A loop tryptophan, followed closely by a pair of prolines, is the most distinctive residue of the site examined on nucleoredoxin-like protein 2 from Bolinopsis microptera. A 71-residue minibinder was varied against this target, and each mutant was compared with the best design up to that point, termed the reference. All structures and binding effects described here were computed, not measured.

Target sequence: MVTGTQTTHVLFAESEKFYFLGQSGQQVSPDALLGKVICLLYGAAWSPPFLEFLSLFKRFYSELESDHAPLQVIYVSFDRTREEMRELASHFPTSWVSLPHSSSLINYLKLKHSVVVIPRLVVVKDNGELITDKGVRDVRKRVKRCFTSWYNAAKLIPVSQGTETNPVNQGAALNPNS

Starting binder sequence: MSKSKKQALKFMREILLKAGASEKDVKKFEKKLIKLGEKEDYKKMAKLVKKYDKKYGTNLYSNPDAINFYE

A model of the two together, with the target as the first chain:
Amino acid sequence: MVTGTQTTHVLFAESEKFYFLGQSGQQVSPDALLGKVICLLYGAAWSPPFLEFLSLFKRFYSELESDHAPLQVIYVSFDRTREEMRELASHFPTSWVSLPHSSSLINYLKLKHSVVVIPRLVVVKDNGELITDKGVRDVRKRVKRCFTSWYNAAKLIPVSQGTETNPVNQGAALNPNS
Amino acid sequence: MSKSKKQALKFMREILLKAGASEKDVKKFEKKLIKLGEKEDYKKMAKLVKKYDKKYGTNLYSNPDAINFYE
Repeated sequence: MVTGTQTTHVLFAESEKFYFLGQSGQQVSPDALLGKVICLLYGAAWSPPFLEFLSLFKRFYSELESDHAPLQVIYVSFDRTREEMRELASHFPTSWVSLPHSSSLINYLKLKHSVVVIPRLVVVKDNGELITDKGVRDVRKRVKRCFTSWYNAAKLIPVSQGTETNPVNQGAALNPNS
Repeated sequence: MSKSKKQALKFMREILLKAGASEKDVKKFEKKLIKLGEKEDYKKMAKLVKKYDKKYGTNLYSNPDAINFYE
């Protein structure tokens, strides 16, 4: 049962053993979710709107990763074949994981989060508690706010301590632990 | 409306018609689904699709080809 499933069991209601695939196809333990904000990224390589969002989300993530934000992205694929999923995933940041294409958890999560369109980004705590089911909109808004924050900081001498350019403490820009 | 959205609606329409839905009821479904999508009301969209699946014995909610409605 496990650890990963036990800390996120509300998210993964069945207590079956499962694993994630890393960016290179290696198995990754569900323990990777412990202590992190979890982003469930619903998409498919055949969807141009998803690919557009993916490009933006990769840039958004890169800023958080450089600050060591405790964030784990899980790709939940609606690709039609395993090969399409793996080709897309081979271009993900190395820290992202995916559910295996054959995983029954894909349909479970689709139903749990009412996924009827892609892209969707559903953000939960590591215990499965929902933070937001409109993460695509939130990411788009925060990119604008990050720019505005940098502009305002350039005019104001120094700033704050818990509200730097991103609204978190100094290293974890979009980390909900801040 | 995007080409992918039109294709997903056409796919769902064809399935509902083959399952016995009238053209009037299919148009009602399409109009409601589009309106809910504009509001980003994903829970009500899922509820609407499941309602029609139950009414006509279809599997639109689980069908990957329907999921690209908002491409």

The starting design, which could not be placed reliably on the target, was the first reference. The complex formed with the Y61K+I67T mutant was predicted to be looser. Both changes made binder loop residues more polar, but the mutant also lacked a reliable pose, so contacts could not explain the result.

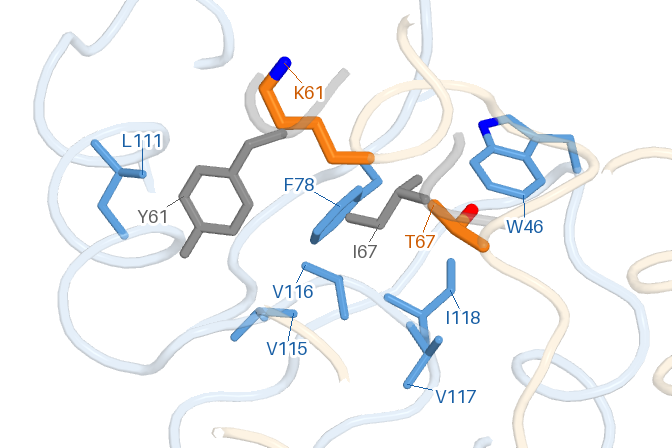
Y61K and I67T near target W46, F78, L111 and V115 to I118, with old side chains in gray, new ones in orange and target residues in blue. In every panel, a dashed line is a polar contact in that particular model; the discussion ignores those that don't recur across predictions.

Y42H, when modeled, appeared to impair binding. It put a smaller ring in the binder's third helix, but placement remained uncertain and the cause was unresolved.

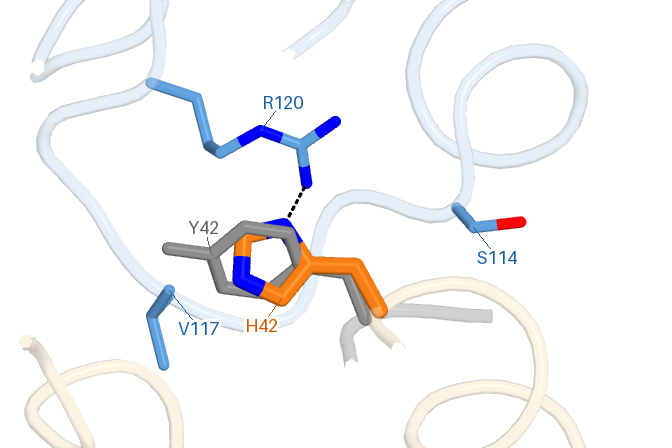
Y42H with target S114, V117 and R120.

With I67F+E71Q, the target was expected to be held more weakly. The changes enlarged one loop side chain and neutralized the last one in the binder, again without yielding a dependable pose.

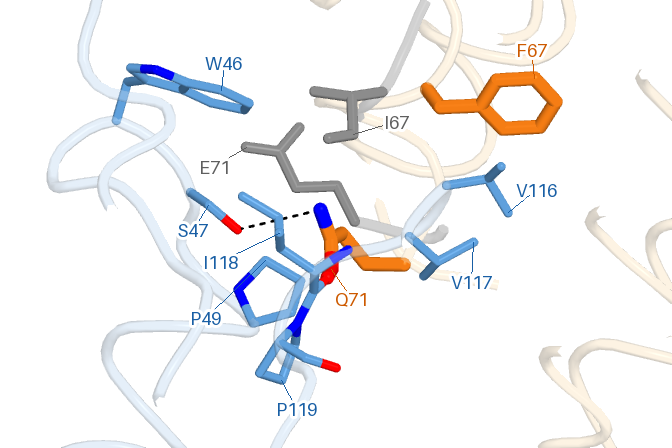
I67F and E71Q with target W46, S47, P49 and V116 to P119.

The N68F+F69M mutant was predicted to bind better and became the reference. A defined interface now emerged. Binder F68 formed backbone-to-backbone hydrogen bonds with target V116 and I118 and rested against V116 and V117, while binder M69 lay across target W46, S47, P48 and P49. A nonpolar ring plausibly suited the valines better than asparagine, and flexible methionine could adapt to the tryptophan and prolines, but neither change was tested alone.

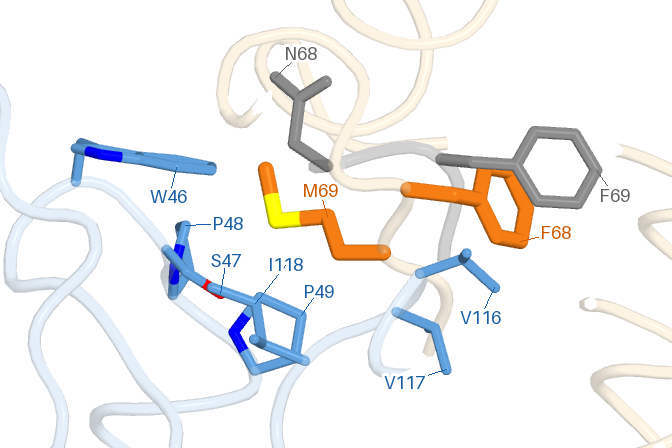
N68F and F69M with target W46 to P49 and V116 to I118.

The E40I+A66S mutant was computed to be a weaker binder than this reference. Binder E40 had formed a salt bridge with target R137, whereas binder A66 had only grazed target V116. Isoleucine cannot pair with arginine's charge, which may explain why the pose became uncertain.

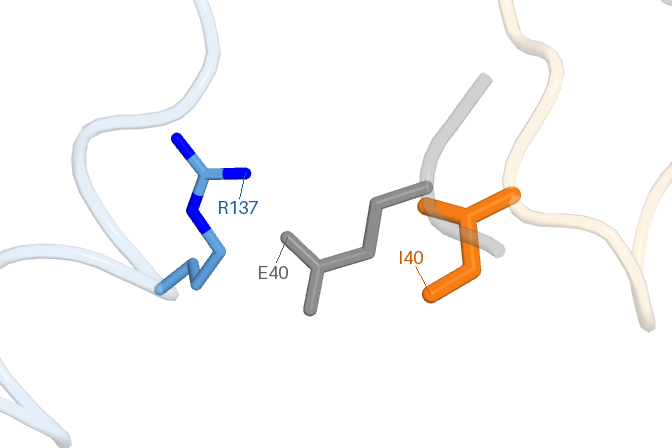
E40I with target R137.

For E40K+A46I, the predicted effect on binding was strongly unfavorable, and no reliable pose remained. Lysine would bring a positive charge toward target R137, and isoleucine would add bulk where binder A46, in the third helix, had lightly met target S114 and V116. Either could have contributed.

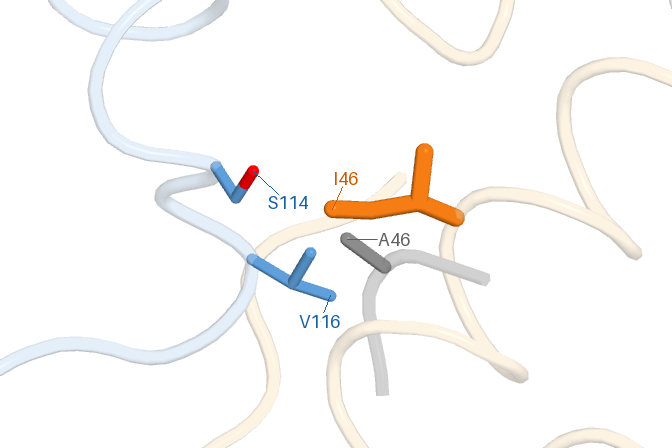
A46I with target S114 and V116.

The complex bearing K39P+I67Y was predicted to be far looser, and its geometry was unresolved. Binder K39 had made only slight contact with target R137, but proline could have distorted the second helix. Binder I67 had nestled among target F78, K110, V116, V117 and I118, a largely nonpolar patch that may not accommodate tyrosine.

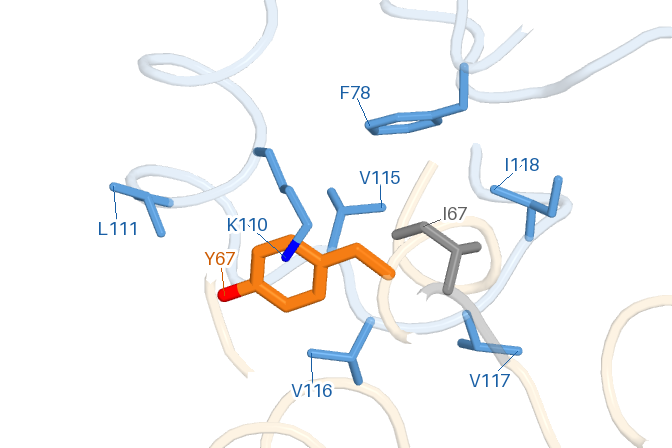
I67Y, superimposed on the reference pose, with target F78, K110, L111 and V115 to I118.

Modeling of E40D+A46V indicated impaired binding, with no dependable placement. Aspartate retained the charge that had paired with target R137 but shortened its reach, while valine added a branch beside target S114 and V116. Reach and crowding could not be separated as causes.

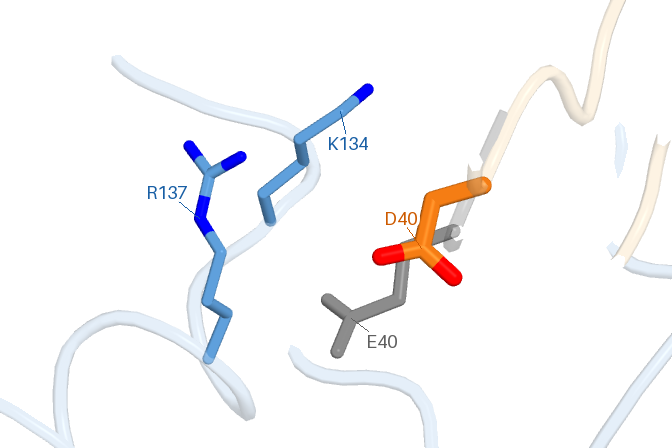
E40D with target K134 and R137.

With K39Q+Y42E+A46N+I67Y, the target was expected to be held much more weakly. Binder Y42 had lain against target V117, R120 and D133, so glutamate would remove an aromatic surface and place an acid near D133. Tyrosine also replaced binder I67 again. With four changes and no trustworthy pose, the loss could not be assigned.

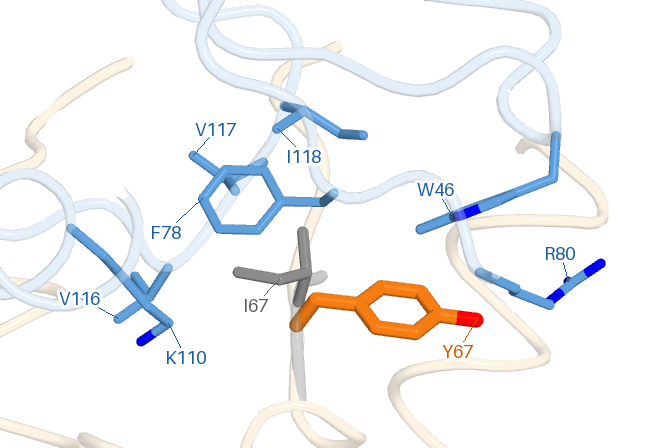
I67Y, superimposed on the reference pose, with target W46, F78, R80, K110 and V116 to I118.

The E40K+E71A mutant was predicted to bind far worse and could not be positioned reliably. Binder E71 had only brushed target P49, making charge reversal opposite target R137 the more obvious suspect. Both changes, however, removed acids from a binder facing a site rich in basic residues.

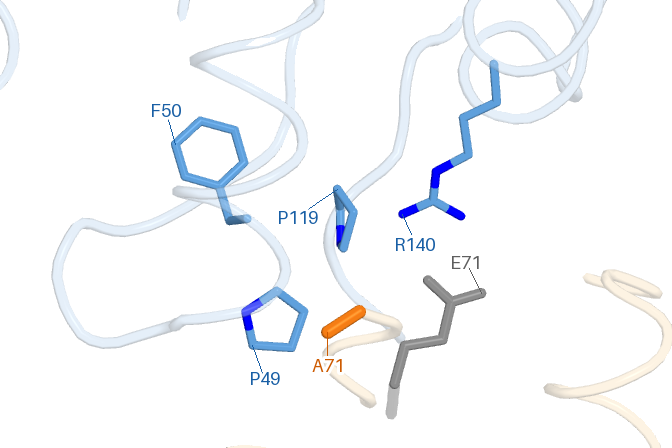
E71A, superimposed on the reference pose, with target P49, F50, P119 and R140.

The F11N+G37A+K50F+Y61F mutant was computed to be a much stronger binder, and all four changes joined N68F+F69M in the reference. Binder Y61 had hydrogen-bonded to target S114 and the backbone of L111, and through its own backbone to K110. F61 lacked these bonds in this model and packed against target K110, L111 and V116. Binder F50 just reached target L111, where K50 had made no consistent contact. A more nonpolar face around L111 may have outweighed the lost bonds. Binder positions 11 and 37 had no stable target contact before or after, although effects through the fold remained possible.

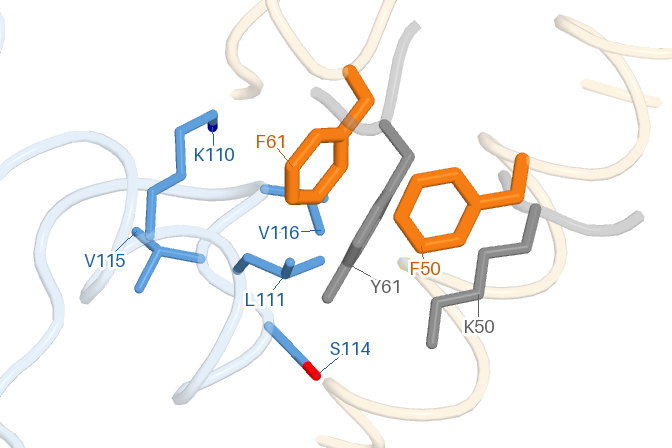
K50F and Y61F with target K110, L111 and S114 to V116.

For E40Q, the computed verdict was strongly unfavorable. Binder E40 had packed against target K134 and R137, whereas Q40 scarcely reached either. Because this single change removed the charge while preserving size, it suggested that attraction to the basic pair mattered, even though this reference showed no salt bridge there.

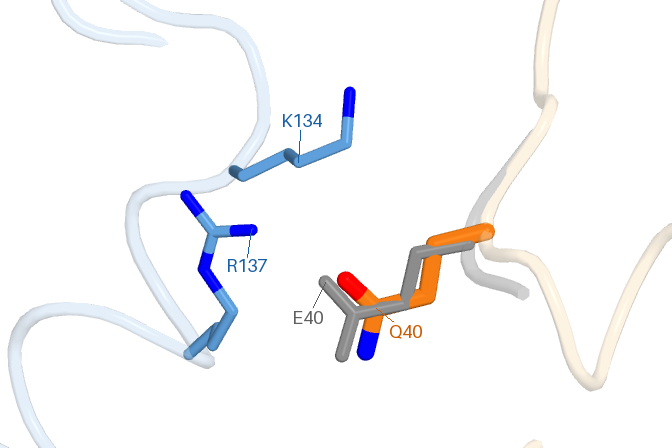
E40Q with target K134 and R137.

The complex with E40W+F68M was predicted to be much looser than with the reference. Binder W40 still leaned on target R137 but had neither the negative charge nor the K134 contact. Binder M68 kept the backbone bonds to target V116 and I118 but lost the packing on V117. Either loss could have mattered.

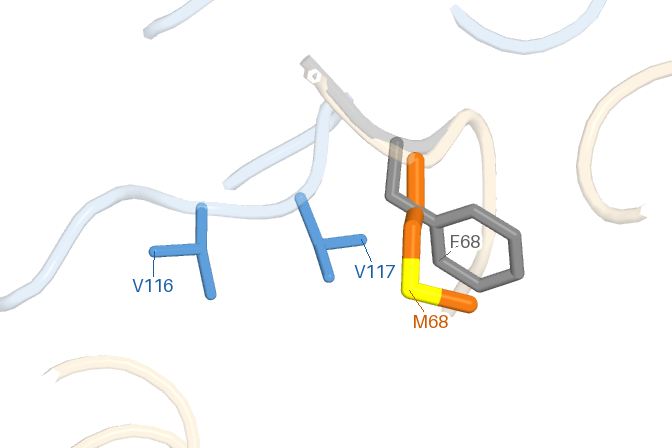
F68M with target V116 and V117.

F61Y+I67F+F68L+M69Y, when modeled, appeared to impair binding severely. Binder Y61 gained hydrogen bonds to target K110 and V115 but left L111. Binder F67 and Y69 kept their predecessors' contacts and extended to target K110 and I118, respectively. Binder L68 still touched target V117, yet its backbone bonds to V116 and I118 were gone. The larger neighbors or the leucine itself may have disturbed this pairing, and the added contacts evidently did not compensate.

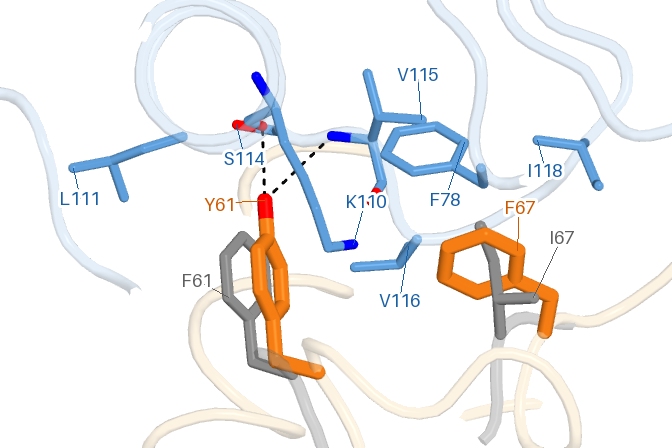
F61Y and I67F with target F78, K110, L111, S114 to V116 and I118.

With E40S+F61Y, the target was expected to be held far more weakly. Binder S40 lost target R137 and only skimmed K134. Binder Y61 retained the packing of F61 and added hydrogen bonds with target K110. Given the E40Q result, loss of the acid was a plausible cause, although a cost from the tyrosine hydroxyl could not be excluded.

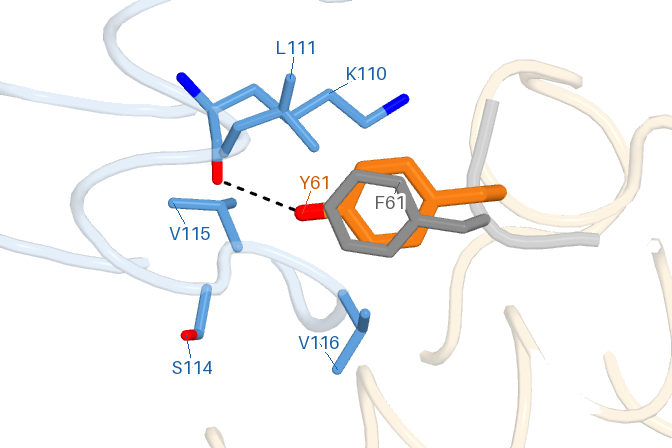
F61Y with target K110, L111 and S114 to V116.

The K5E+S62D mutant was predicted to bind better and became the reference. Neither position contacted the target consistently before or after, and binder E71 now approached the like-charged target E52, so direct contacts did not explain the gain. A more negative binder may have better complemented the mostly basic site.

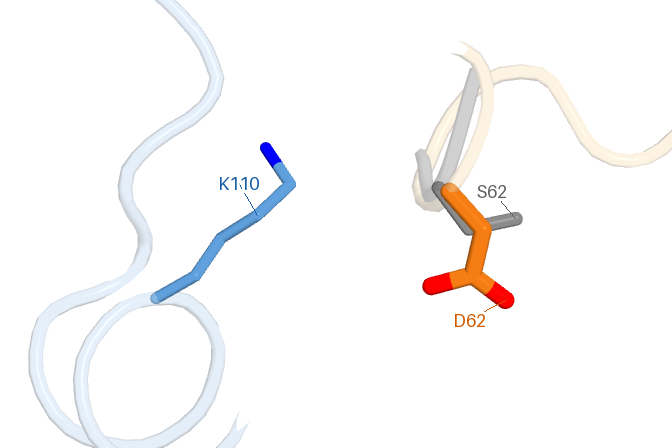
S62D with target K110.

The M12F mutant was computed to be a stronger binder than that reference and was retained. Neither side chain at this first-helix position made lasting contact with the target. Phenylalanine may have improved packing within the binder, but the interface offered no explanation.

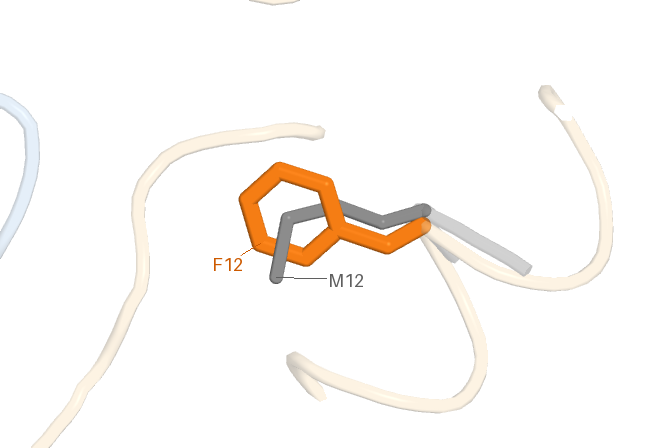
M12F, with no target residue near enough to be drawn.

The best design overall carried K5E+F11N+M12F+G37A+K50F+Y61F+S62D+N68F+F69M. It was predicted to bind far better than the starting design, and its interface was modeled with confidence.

Final binder sequence: MSKSEKQALKNFREILLKAGASEKDVKKFEKKLIKLAEKEDYKKMAKLVFKYDKKYGTNLFDNPDAIFMYE

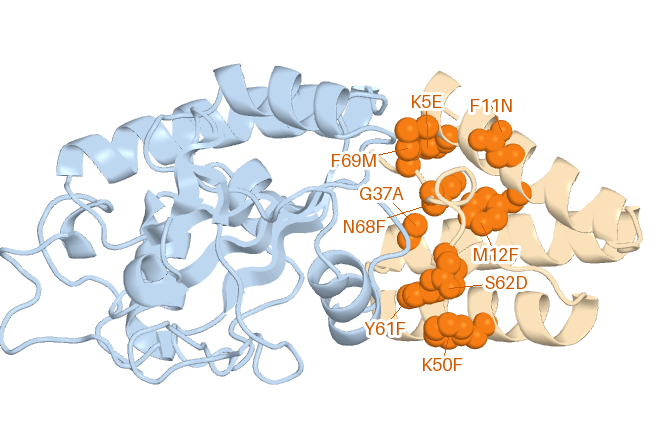
The final complex, with the target in pale blue, the binder in pale orange and side chains that differ from the start as orange spheres.

Taken together, the predictions favored a binder whose terminal loop paired backbone to backbone with the target, through binder F68 to target V116 and I118 and through binder Y70 to I118. Nonpolar side chains accompanied this pairing: isoleucine at binder position 67 against target W46, F78, V117 and I118, phenylalanine at 68 against V117, and methionine at 69 over W46, S47 and P49. Binder Y42, M45 and the small A46 covered target S114, V116 and V117, with Y42 also reaching R120 and D133. Phenylalanines at binder positions 50 and 61 met target L111. At the charged margins, the favored design placed binder E40 against target K134 and R137, with a salt bridge to R137, and paired binder D65 with target R80.

The predictions most clearly disfavored replacing the glutamate at binder position 40, where even glutamine alone was costly. Mutants also fared worse when they replaced binder Y42, enlarged A46, put an aromatic ring or threonine at 67, or removed the ring at 68. Apart from Y42H, these latter changes were always made in combination, so their individual costs remained uncertain.